Interviewer: The target is a multi-ubiquitin domain-containing protein from Natronococcus, and the starting binder is an antibody Fv with a heavy chain (HC) and a light chain (LC), each numbered straight along its sequence.
Target: MPQSVIVNGEEILVGENTTITVLRKAAGISDETIAFYQTDNDVVRLLQDDDVITEQVPEGATIEFHPGQIGLRSEDHSNDTRR
Starting design: VH: QVQLVQSGAEVKKPGSSVKVSCKASGGSLNQFDVSWVRQAPGQGLEWMGWIRPVTGTTNYAQKFQGRVIITADESSNTAYMELNSLKSEDTAVYYCAKLPYPREVGGVIFTPSKNNIWGQGTMVTVSS VL: DIVLTQTPLSLPVSLGDQASISCRSSQSLLHSDGNTYLHWYLQKPGQSPKLLIYKVSNRFSGVPDRFSGSGSGTDFTLKISRVEAEDLGVYFCSQVDESPRVTFGAGTKLELK

Predicted complex (target, then binder):
Amino acid sequence: MPQSVIVNGEEILVGENTTITVLRKAAGISDETIAFYQTDNDVVRLLQDDDVITEQVPEGATIEFHPGQIGLRSEDHSNDTRR
Amino acid sequence: QVQLVQSGAEVKKPGSSVKVSCKASGGSLNQFDVSWVRQAPGQGLEWMGWIRPVTGTTNYAQKFQGRVIITADESSNTAYMELNSLKSEDTAVYYCAKLPYPREVGGVIFTPSKNNIWGQGTMVTVSS
Amino acid sequence: DIVLTQTPLSLPVSLGDQASISCRSSQSLLHSDGNTYLHWYLQKPGQSPKLLIYKVSNRFSGVPDRFSGSGSGTDFTLKISRVEAEDLGVYFCSQVDESPRVTFGAGTKLELK
Repeated sequence: MPQSVIVNGEEILVGENTTITVLRKAAGISDETIAFYQTDNDVVRLLQDDDVITEQVPEGATIEFHPGQIGLRSEDHSNDTRR
Repeated sequence: QVQLVQSGAEVKKPGSSVKVSCKASGGSLNQFDVSWVRQAPGQGLEWMGWIRPVTGTTNYAQKFQGRVIITADESSNTAYMELNSLKSEDTAVYYCAKLPYPREVGGVIFTPSKNNIWGQGTMVTVSS
Repeated sequence: DIVLTQTPLSLPVSLGDQASISCRSSQSLLHSDGNTYLHWYLQKPGQSPKLLIYKVSNRFSGVPDRFSGSGSGTDFTLKISRVEAEDLGVYFCSQVDESPRVTFGAGTKLELK
């Protein structure tokens, strides 16, 4: 069954194997942003690129993509890949 | 909010081509399809086609197939509509717009946006 | 392509009148997803069209409740319960098919008598 989530104020339907990576590509969203959703109790749940949306995100939740600490680390432009 | 800002008015001779630009601001062009709609003076709206910038795919209205080329440039966040072999009947205001319909990309279905997003229009006059 | 036929093409009114505009399609607009992508736009002179009603009956944000849309299949109606000066302009219906491909009605000019 497709699942409904909200991205950029728009309702979208995702399939049972749709990852955050797939959603980014489909929606044209930068991989430098942090993906998350907020629970009913205002708890922020971060989403990793390989997370399957139907497994990790409730029906009807808003998935947000914001510049974040990952973007700040990327802005360092160093050759270090570990930190 | 996403806004669409179009290039300025153009005067063209029959047989030539025109290329109108449509720059998105406040959001990425990759997040929606860009349609082109024209309106001859005193006439109705005529859909010409769309581009889905995230995949580069296009869909053209039959009337314009073979004469219209719609493209997008991700680096400048700009869509373009080129109309070839211009005739006096092509004199019109050309709009770019985000129109409300579902789109499917990579197995993800985007339901229609409630947003009312149209460029300001570009007058193209074709005269000898 | 799906043809949308609007009637009337010109609708002269007095302020405060009720107004009714028809949009008829050449084939059913029922989409395979169960929705009907029949929309109404208002275009005022010198402006881009503005979305008024989407998916038959849903008012766009900021649209007054004097506007209502109805219909199904091939027959659709936009109603204005009490016309105000700001409502004058040209009304277009539009549809989106499965492709998706878009068509517009020819427009109905709402104007003062």

Designer: Every structure and every binding outcome discussed here comes from a structure prediction model; none was measured in a laboratory.

Interviewer: Step 1 changes the starting design at two places, HC Arg103Gly + Ile109Val. What is the predicted effect?

Designer: The pair is predicted to weaken binding greatly, so the starting design remains the best design so far. Both residues sit in CDR-H3, the loop that makes most of the contacts. Arg103 only grazes target Ala26. Ile109 does more: its backbone hydrogen-bonds with the backbone of target Leu13, and its side chain rests against the same leucine. With both changes in place, the model finds no placement it trusts. Valine is greasy like isoleucine but smaller, so it may fill the space at Leu13 less well, though the two changes can't be separated.

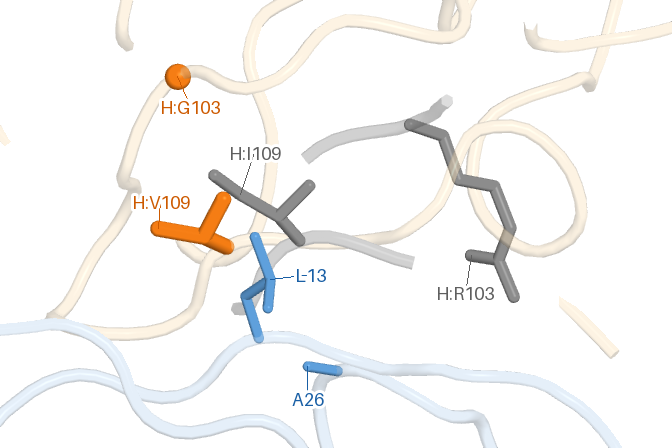
HC Ile109Val and Arg103Gly near target Leu13 and Ala26, with the old side chains in gray, the new ones in orange and the target's residues in blue. Throughout, dashed lines are the polar contacts of just the one model drawn; the description keeps to bonds found in a majority of the models.

Interviewer: Step 2 returns to the starting design and tries HC Lys98Thr + Phe110Ile. How does that come out?

Designer: It is expected to be a weaker binder, by a plain margin, and neither change is kept. In the best design so far, CDR-H3 Lys98 forms a salt bridge with target Glu10, while Phe110 lies against Ile12, Ala26 and Ala27. The variant has no reliable predicted pose, so its contacts can't be compared one by one. A likely factor is charge: threonine is neutral and can't form the salt bridge. Isoleucine also replaces an aromatic ring, and the step doesn't show which change matters more.

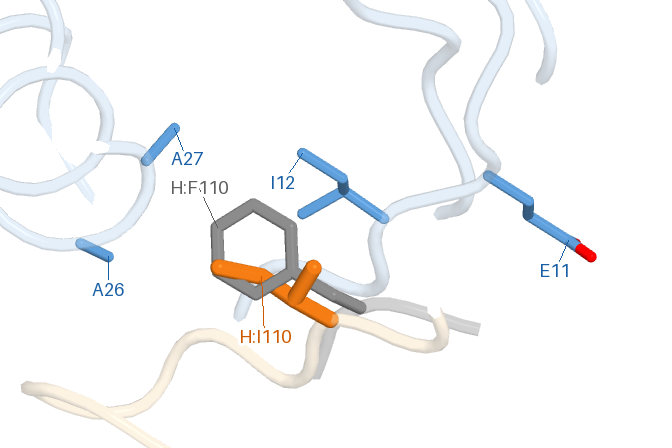
HC Phe110Ile near target Glu11, Ile12, Ala26 and Ala27.

Interviewer: Step 3 puts polar or charged side chains at two CDR-H3 positions, HC Ile109Gln + Ser113Glu. Does the target accept them?

Designer: Predicted affinity decreases sharply, and the starting design still leads. Ile109 is the residue paired with target Leu13, and Ser113 sits against target Glu10. The variant gives no dependable pose. One plausible reason is that Ser113Glu brings a negative charge close to Glu10, which is also negative. Glutamine at 109 is another candidate, since it swaps a greasy side chain for a polar one beside a leucine.

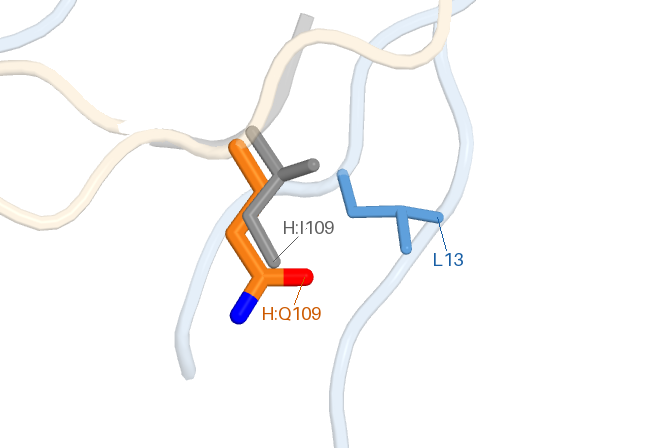
HC Ile109Gln near target Leu13.

Interviewer: Step 4 pairs a CDR-H2 change with one in CDR-H3: HC Val54Ser + Ile109Ser. What happens?

Designer: This pair, too, is predicted to weaken binding by a large amount, and it is dropped. Val54 has only light contact with target Lys25, Ala26 and Gly28, whereas Ile109 has its backbone pairing and side-chain contact at Leu13. Again the model settles on no trustworthy arrangement. Serine is small and polar, so at 109 it would offer Leu13 little greasy surface. That is an inference, because Val54 changes at the same time.

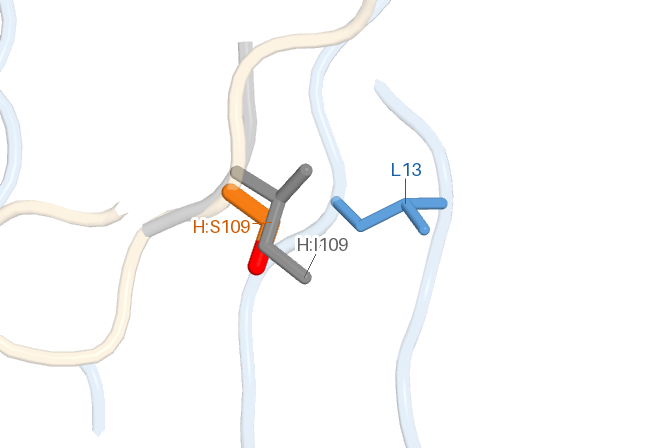
HC Ile109Ser near target Leu13.

Interviewer: Step 5 makes three changes at once, HC Glu104Lys + Gly106Phe and LC Leu38Phe. Do they help or hurt?

Designer: Together they are predicted to strengthen binding, and all three are carried forward in the new best design so far. HC Glu104 and Lys104 have no steady contact with the target, and the same is true of LC Leu38 and Phe38 in CDR-L1. The visible difference is at HC 106, in CDR-H3. Glycine there only brushes target Val22, while phenylalanine lies against Lys25 and Ala26. The added greasy surface probably contributes, but no variant tests it alone.

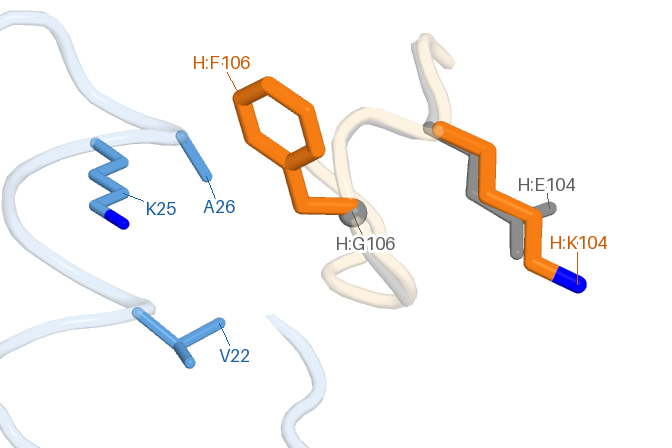
HC Gly106Phe and Glu104Lys near target Val22, Lys25 and Ala26.

Interviewer: Step 6 alters that same position again, along with two others: HC Gln31Leu + Val54Tyr + Phe106Tyr. What is the result?

Designer: The triple change is expected to be a much weaker binder, so Phe106 stays, as do Gln31 and Val54. Gln31, in CDR-H1, lightly touches target Asn8 and Ala27. Val54 grazes Lys25, Ala26 and Gly28, and Phe106 rests on Lys25 and Ala26. No credible pose emerges for the variant. Tyrosine at 54 is far bulkier than valine and may crowd a spot that had only light contact, but the blame can't be assigned among the three.

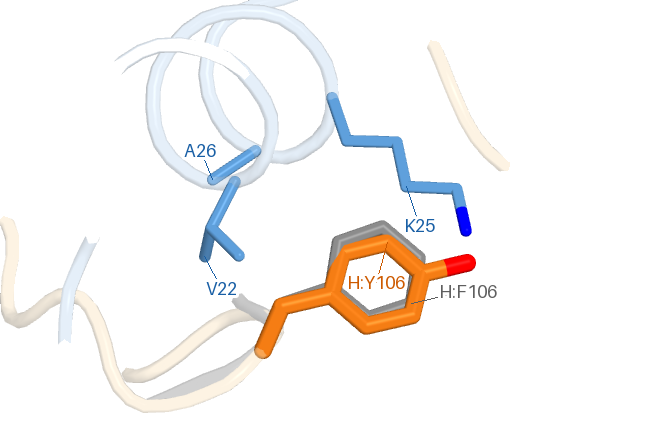
HC Phe106Tyr near target Val22, Lys25 and Ala26.

Interviewer: Step 7 swaps one positive side chain for another and adds a negative one elsewhere: HC Thr57Glu + Lys98Arg. How does it fare?

Designer: Predicted affinity increases, and both changes join the best design so far. At 98, arginine keeps the positive charge and the salt bridge with target Glu10. Position 57, in CDR-H2, has no steady target contact before or after. The listed contacts are therefore essentially unchanged and don't explain the gain. What they do show is that arginine can take over lysine's role opposite Glu10.

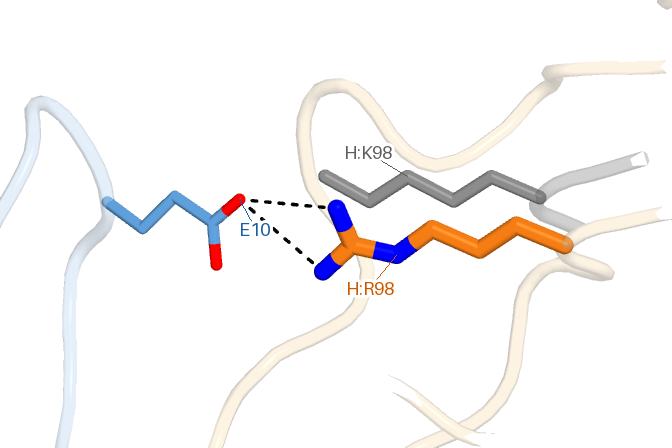
HC Lys98Arg near target Glu10.

Interviewer: Step 8 changes that arginine to a greasy residue and trims a neighbor in the same loop: HC Arg98Leu + Ile109Gly. What do the predictions say?

Designer: Binding is predicted to weaken greatly, and Arg98 and Ile109 both stay. The best design so far has a salt bridge from Arg98 to target Glu10 and the Ile109 contacts at Leu13. With the changes, no firm pose remains. Leucine has no charge to offer Glu10, and glycine has no side chain to set against Leu13, so either loss could matter.

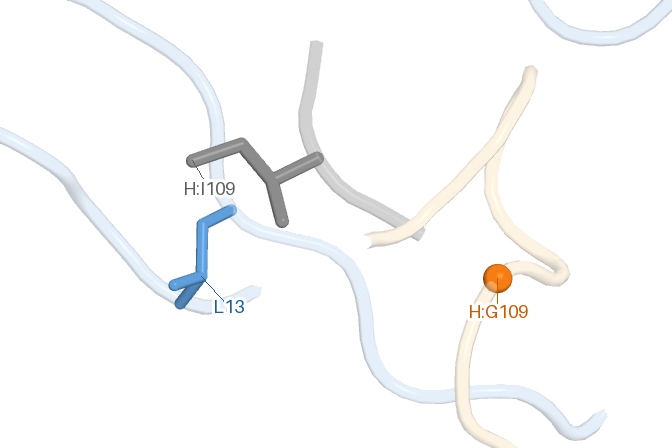
HC Ile109Gly near target Leu13, with the variant laid onto the earlier design's pose.

Interviewer: Step 9 reshapes CDR-H3 at three points, HC Phe106Pro + Val108Ala + Ser113Ala. Does the loop still hold its place?

Designer: Not quite: the pose shifts, and the variant is expected to be a far weaker binder. The best design so far is unchanged. Phe106 had rested on target Lys25 and Ala26, but Pro106 merely grazes Val22. Val108 had sat against Ile12 and Ala26, while Ala108 has only light contact with Ile12, Leu13 and Val14. Position 113 brushes Glu10 either way. Unchanged HC Val105 also loses its contact with Ala26. Smaller side chains at 106 and 108 probably leave less greasy surface on the target, though the three changes act together.

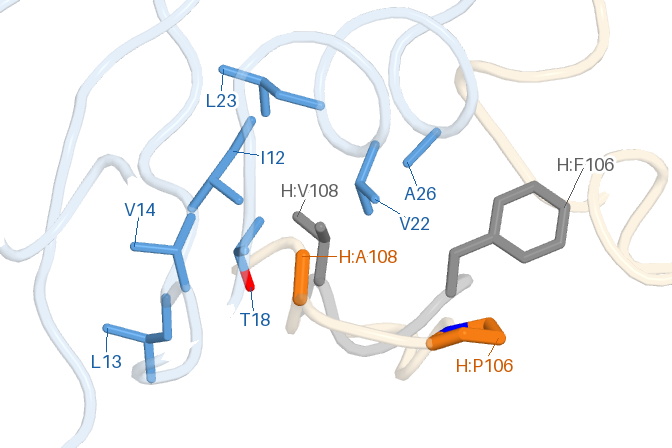
HC Val108Ala and Phe106Pro near target Ile12, Leu13, Val14, Thr18, Val22, Leu23 and Ala26.

Interviewer: Step 10 goes larger instead, with HC Ser28Arg + Gly107Asn + Phe110Trp. Is there room?

Designer: The predictions suggest not, with binding much weakened, and none of the three is kept. Ser28, in CDR-H1, lightly touches target Gly28. Gly107, in CDR-H3, brushes Leu13 and Gly15. Phe110 lies against Ile12, Ala26 and Ala27. The variant has no pose worth trusting. Tryptophan keeps the aromatic character but is larger than phenylalanine, so size may be the trouble at 110. The other two changes also add bulk, which leaves the cause open.

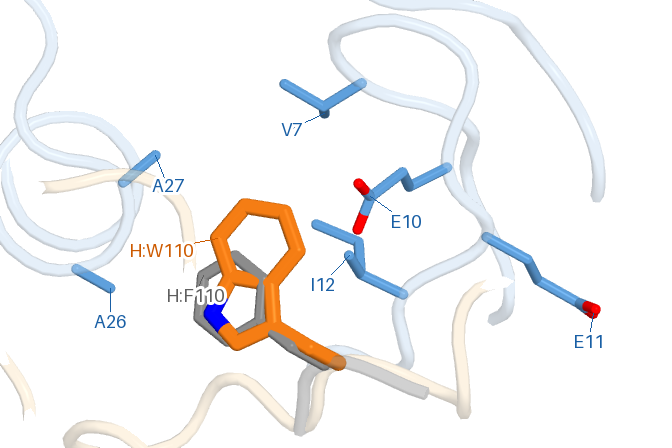
HC Phe110Trp near target Val7, Glu10, Glu11, Ile12, Ala26 and Ala27.

Interviewer: Step 11 adjusts two neighboring contact residues, HC Val108Ile + Phe110His. What follows?

Designer: Predicted affinity drops by a large margin, and Val108 and Phe110 remain. Both rest on target Ile12 and Ala26, with Phe110 also reaching Ala27. The model gives the variant no clear placement. Histidine is aromatic but more polar than phenylalanine, which may suit this greasy patch poorly. Isoleucine is only slightly larger than valine, yet its share of the effect is unknown.

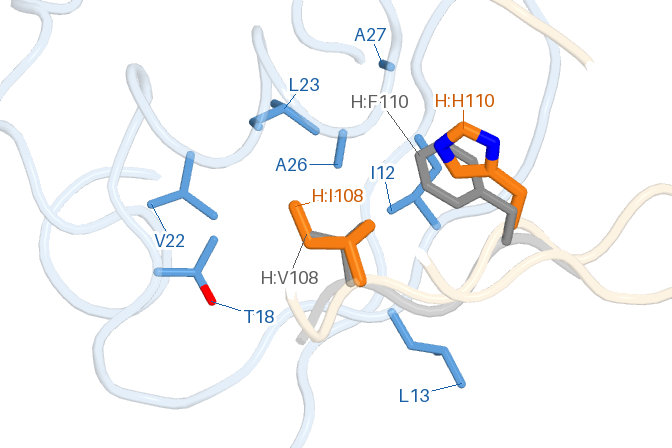
HC Val108Ile and Phe110His near target Ile12, Leu13, Thr18, Val22, Leu23, Ala26 and Ala27.

Interviewer: Step 12 tries a close relative of isoleucine together with a CDR-H1 change: HC Asn30Gly + Ile109Leu. Is that close enough?

Designer: It is predicted to be a weaker binder, plainly though not drastically, so the best design so far holds. Leu109 keeps both the backbone pairing and the side-chain contact with target Leu13. Asn30 lightly touches Ala27 and Gly28; Gly30 touches those and Ala26. The side chain of HC Ser28 even gains a hydrogen bond to the backbone of target Gly28. These contacts don't account for the loss.

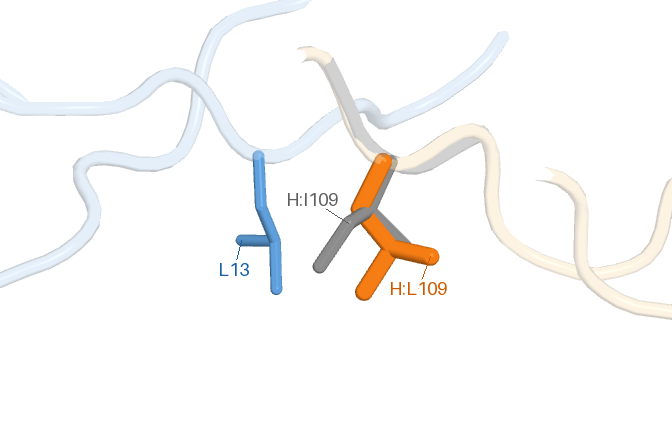
HC Ile109Leu near target Leu13.

Interviewer: Step 13 uses the same leucine with a different partner, HC Gln31Lys + Ile109Leu. Does the partner make a difference?

Designer: This pair is expected to bind far more weakly than the best design so far, and it isn't adopted. Once more, Leu109 retains its backbone pairing and side-chain contact at target Leu13. Lys31 still brushes Asn8 and Ala27, and now Gly28 as well. On the contacts alone, nothing is missing, so the drop goes unexplained. Leucine at 109 has now come with a predicted loss beside two different partners, but it has never been tried alone.

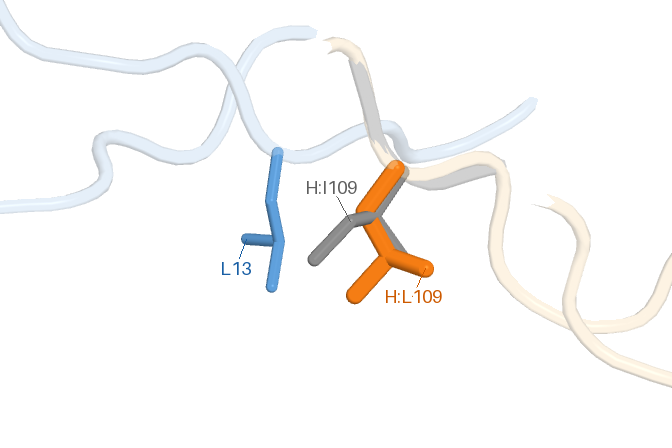
HC Ile109Leu, from the pair with Gln31Lys, near target Leu13.

Interviewer: Step 14 moves to the far end of CDR-H3 with HC Pro112Gly + Lys114Gln. Neither original residue has a steady target contact. Does anything change?

Designer: A great deal: the pair is predicted to strengthen binding by a large margin, and both changes are carried forward. The backbone of Gly112 now hydrogen-bonds to target Glu10, and unchanged Phe110 extends its contact to Glu10 as well. Position 114 still has no steady contact. Glycine is much more flexible than proline, which may let the loop settle against Glu10. Because Lys114Gln came along, the gain belongs to the pair.

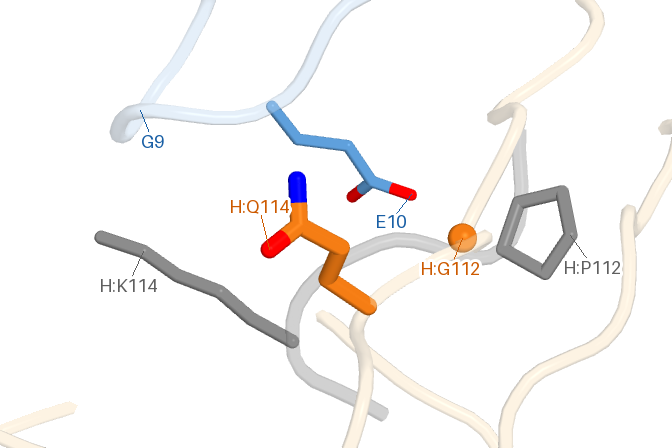
HC Pro112Gly and Lys114Gln near target Gly9 and Glu10.

Interviewer: Step 15 tests two greasy swaps, HC Val54Ile + Phe106Leu. Which way does the prediction go?

Designer: Neither way: predicted affinity is about the same, and the best design so far keeps Val54 and Phe106. Ile54 now rests on target Ala26, where Val54 had only light contact with Lys25, Ala26 and Gly28. Leu106 stays against Lys25 and Ala26, just as Phe106 did. Since leucine is greasy without being aromatic, a ring may not be essential at 106, although a small gain at 54 could be hiding a small loss there.

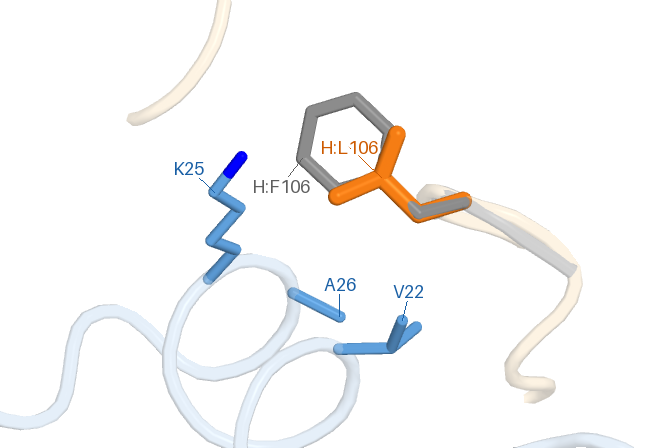
HC Phe106Leu near target Val22, Lys25 and Ala26.

Interviewer: Step 16 adds a little bulk at two CDR-H3 positions, HC Val105Ile + Gly112Ala. What is the verdict?

Designer: Binding is predicted to be essentially unchanged, so neither change is adopted. Ile105 sits on target Ala26 as Val105 did. Ala112 keeps the backbone hydrogen bond to Glu10 and adds side-chain contact with it. The backbone of Thr111 also gains a hydrogen bond to Glu10, while Arg98 loses its salt bridge there. Those gains and that loss may roughly offset each other.

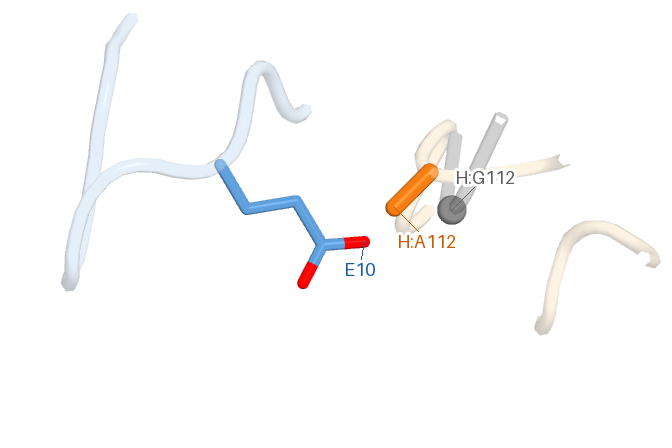
HC Gly112Ala near target Glu10.

Interviewer: Step 17 brings two acidic residues and a bulkier one into the same loop: HC Ile109Asp + Thr111Asp + Gly112Ile. Where does the loop end up?

Designer: Somewhere else on the target, and binding is predicted to be far weaker. The best design so far stands. It pairs the backbones of Ile109 and Thr111 with target Leu13 and Glu11, and the Thr111 side chain also hydrogen-bonds to the backbone of Glu11. In the variant, the backbones of Asp109 and Asp111 both pair with Val44, and Asp111 forms a salt bridge with Arg45. Ile112 has no steady contact. The new negative charges probably suit Arg45 better than a strand carrying Glu10 and Glu11.

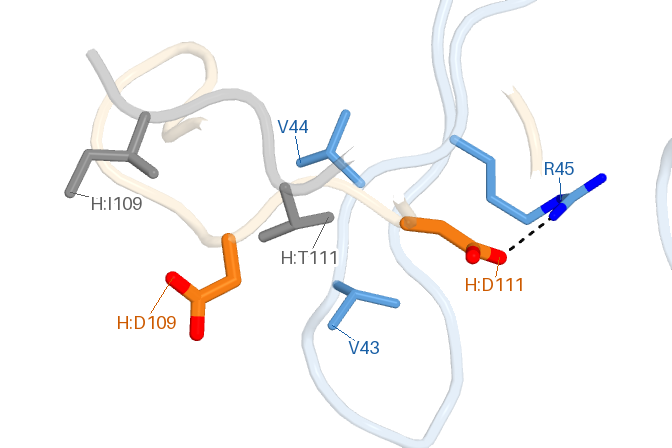
HC Thr111Asp and Ile109Asp near target Val43, Val44 and Arg45, with the earlier binder laid onto the variant's pose.

Interviewer: Step 18 changes two central contact residues, HC Ile109Ser + Phe110Leu. How does this one turn out?

Designer: It is predicted to weaken binding greatly, and both original residues stay. Ile109 holds its place at target Leu13, and Phe110 lies against Glu10, Ile12, Ala26 and Ala27. The variant yields no convincing pose. Serine gives up the greasy side chain at Leu13, a likely handicap, while the effect of leucine at 110 can't be judged separately.

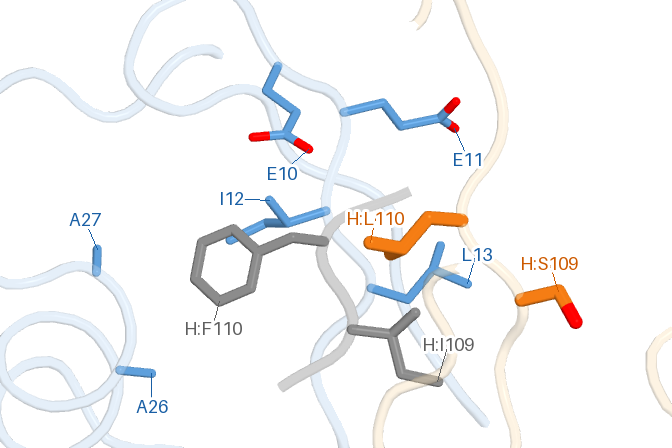
HC Phe110Leu and Ile109Ser near target Glu10, Glu11, Ile12, Leu13, Ala26 and Ala27, with the variant laid onto the earlier design's pose.

Interviewer: That was the last step. Which design is the overall best?

Designer: The one from step 14, which is predicted to bind far more strongly than the start. It carries HC Thr57Glu, Lys98Arg, Glu104Lys, Gly106Phe, Pro112Gly and Lys114Gln, plus LC Leu38Phe.
Final design: VH: QVQLVQSGAEVKKPGSSVKVSCKASGGSLNQFDVSWVRQAPGQGLEWMGWIRPVTGETNYAQKFQGRVIITADESSNTAYMELNSLKSEDTAVYYCARLPYPRKVFGVIFTGSQNNIWGQGTMVTVSS VL: DIVLTQTPLSLPVSLGDQASISCRSSQSLLHSDGNTYFHWYLQKPGQSPKLLIYKVSNRFSGVPDRFSGSGSGTDFTLKISRVEAEDLGVYFCSQVDESPRVTFGAGTKLELK

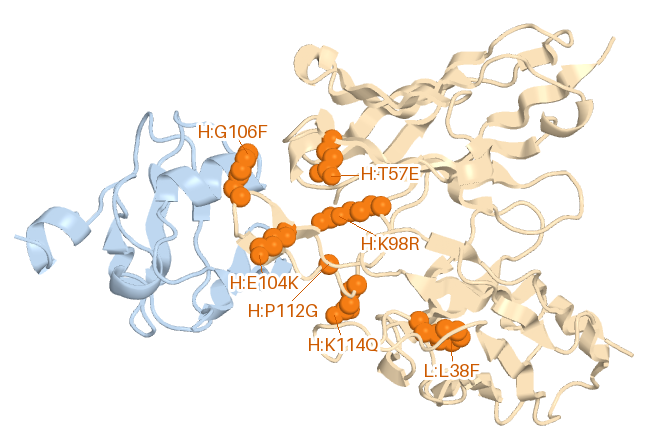
The whole final complex, with the target in pale blue, the binder in pale orange and the side chains that differ from the start as orange spheres.

Interviewer: So what does this target want from a binder?

Designer: The predictions favor a CDR-H3 that runs along the target strand from Glu10 to Leu13 and also covers Lys25, Ala26 and Ala27. At HC 98 they favor a positive side chain facing Glu10. Both neutral replacements came with losses, though always beside another change, and step 16 held its level without the salt bridge.

Greasy side chains suit the middle of the loop. Valine or isoleucine serves at 105, and phenylalanine or leucine at 106. Valine is the safest choice at 108. Isoleucine at 109 and phenylalanine at 110 look hardest to replace, as every substitute tried there came with a predicted loss, but never alone. Thr111 binds Glu11 through both backbone and side chain, and is best kept. At 112, small glycine or alanine allows the backbone hydrogen bond to Glu10.

What to avoid is extra negative charge near Glu10 and Glu11, and polar side chains at 109. These remain leanings of a model, drawn mostly from combined changes, and whether any of these designs really binds is unknown.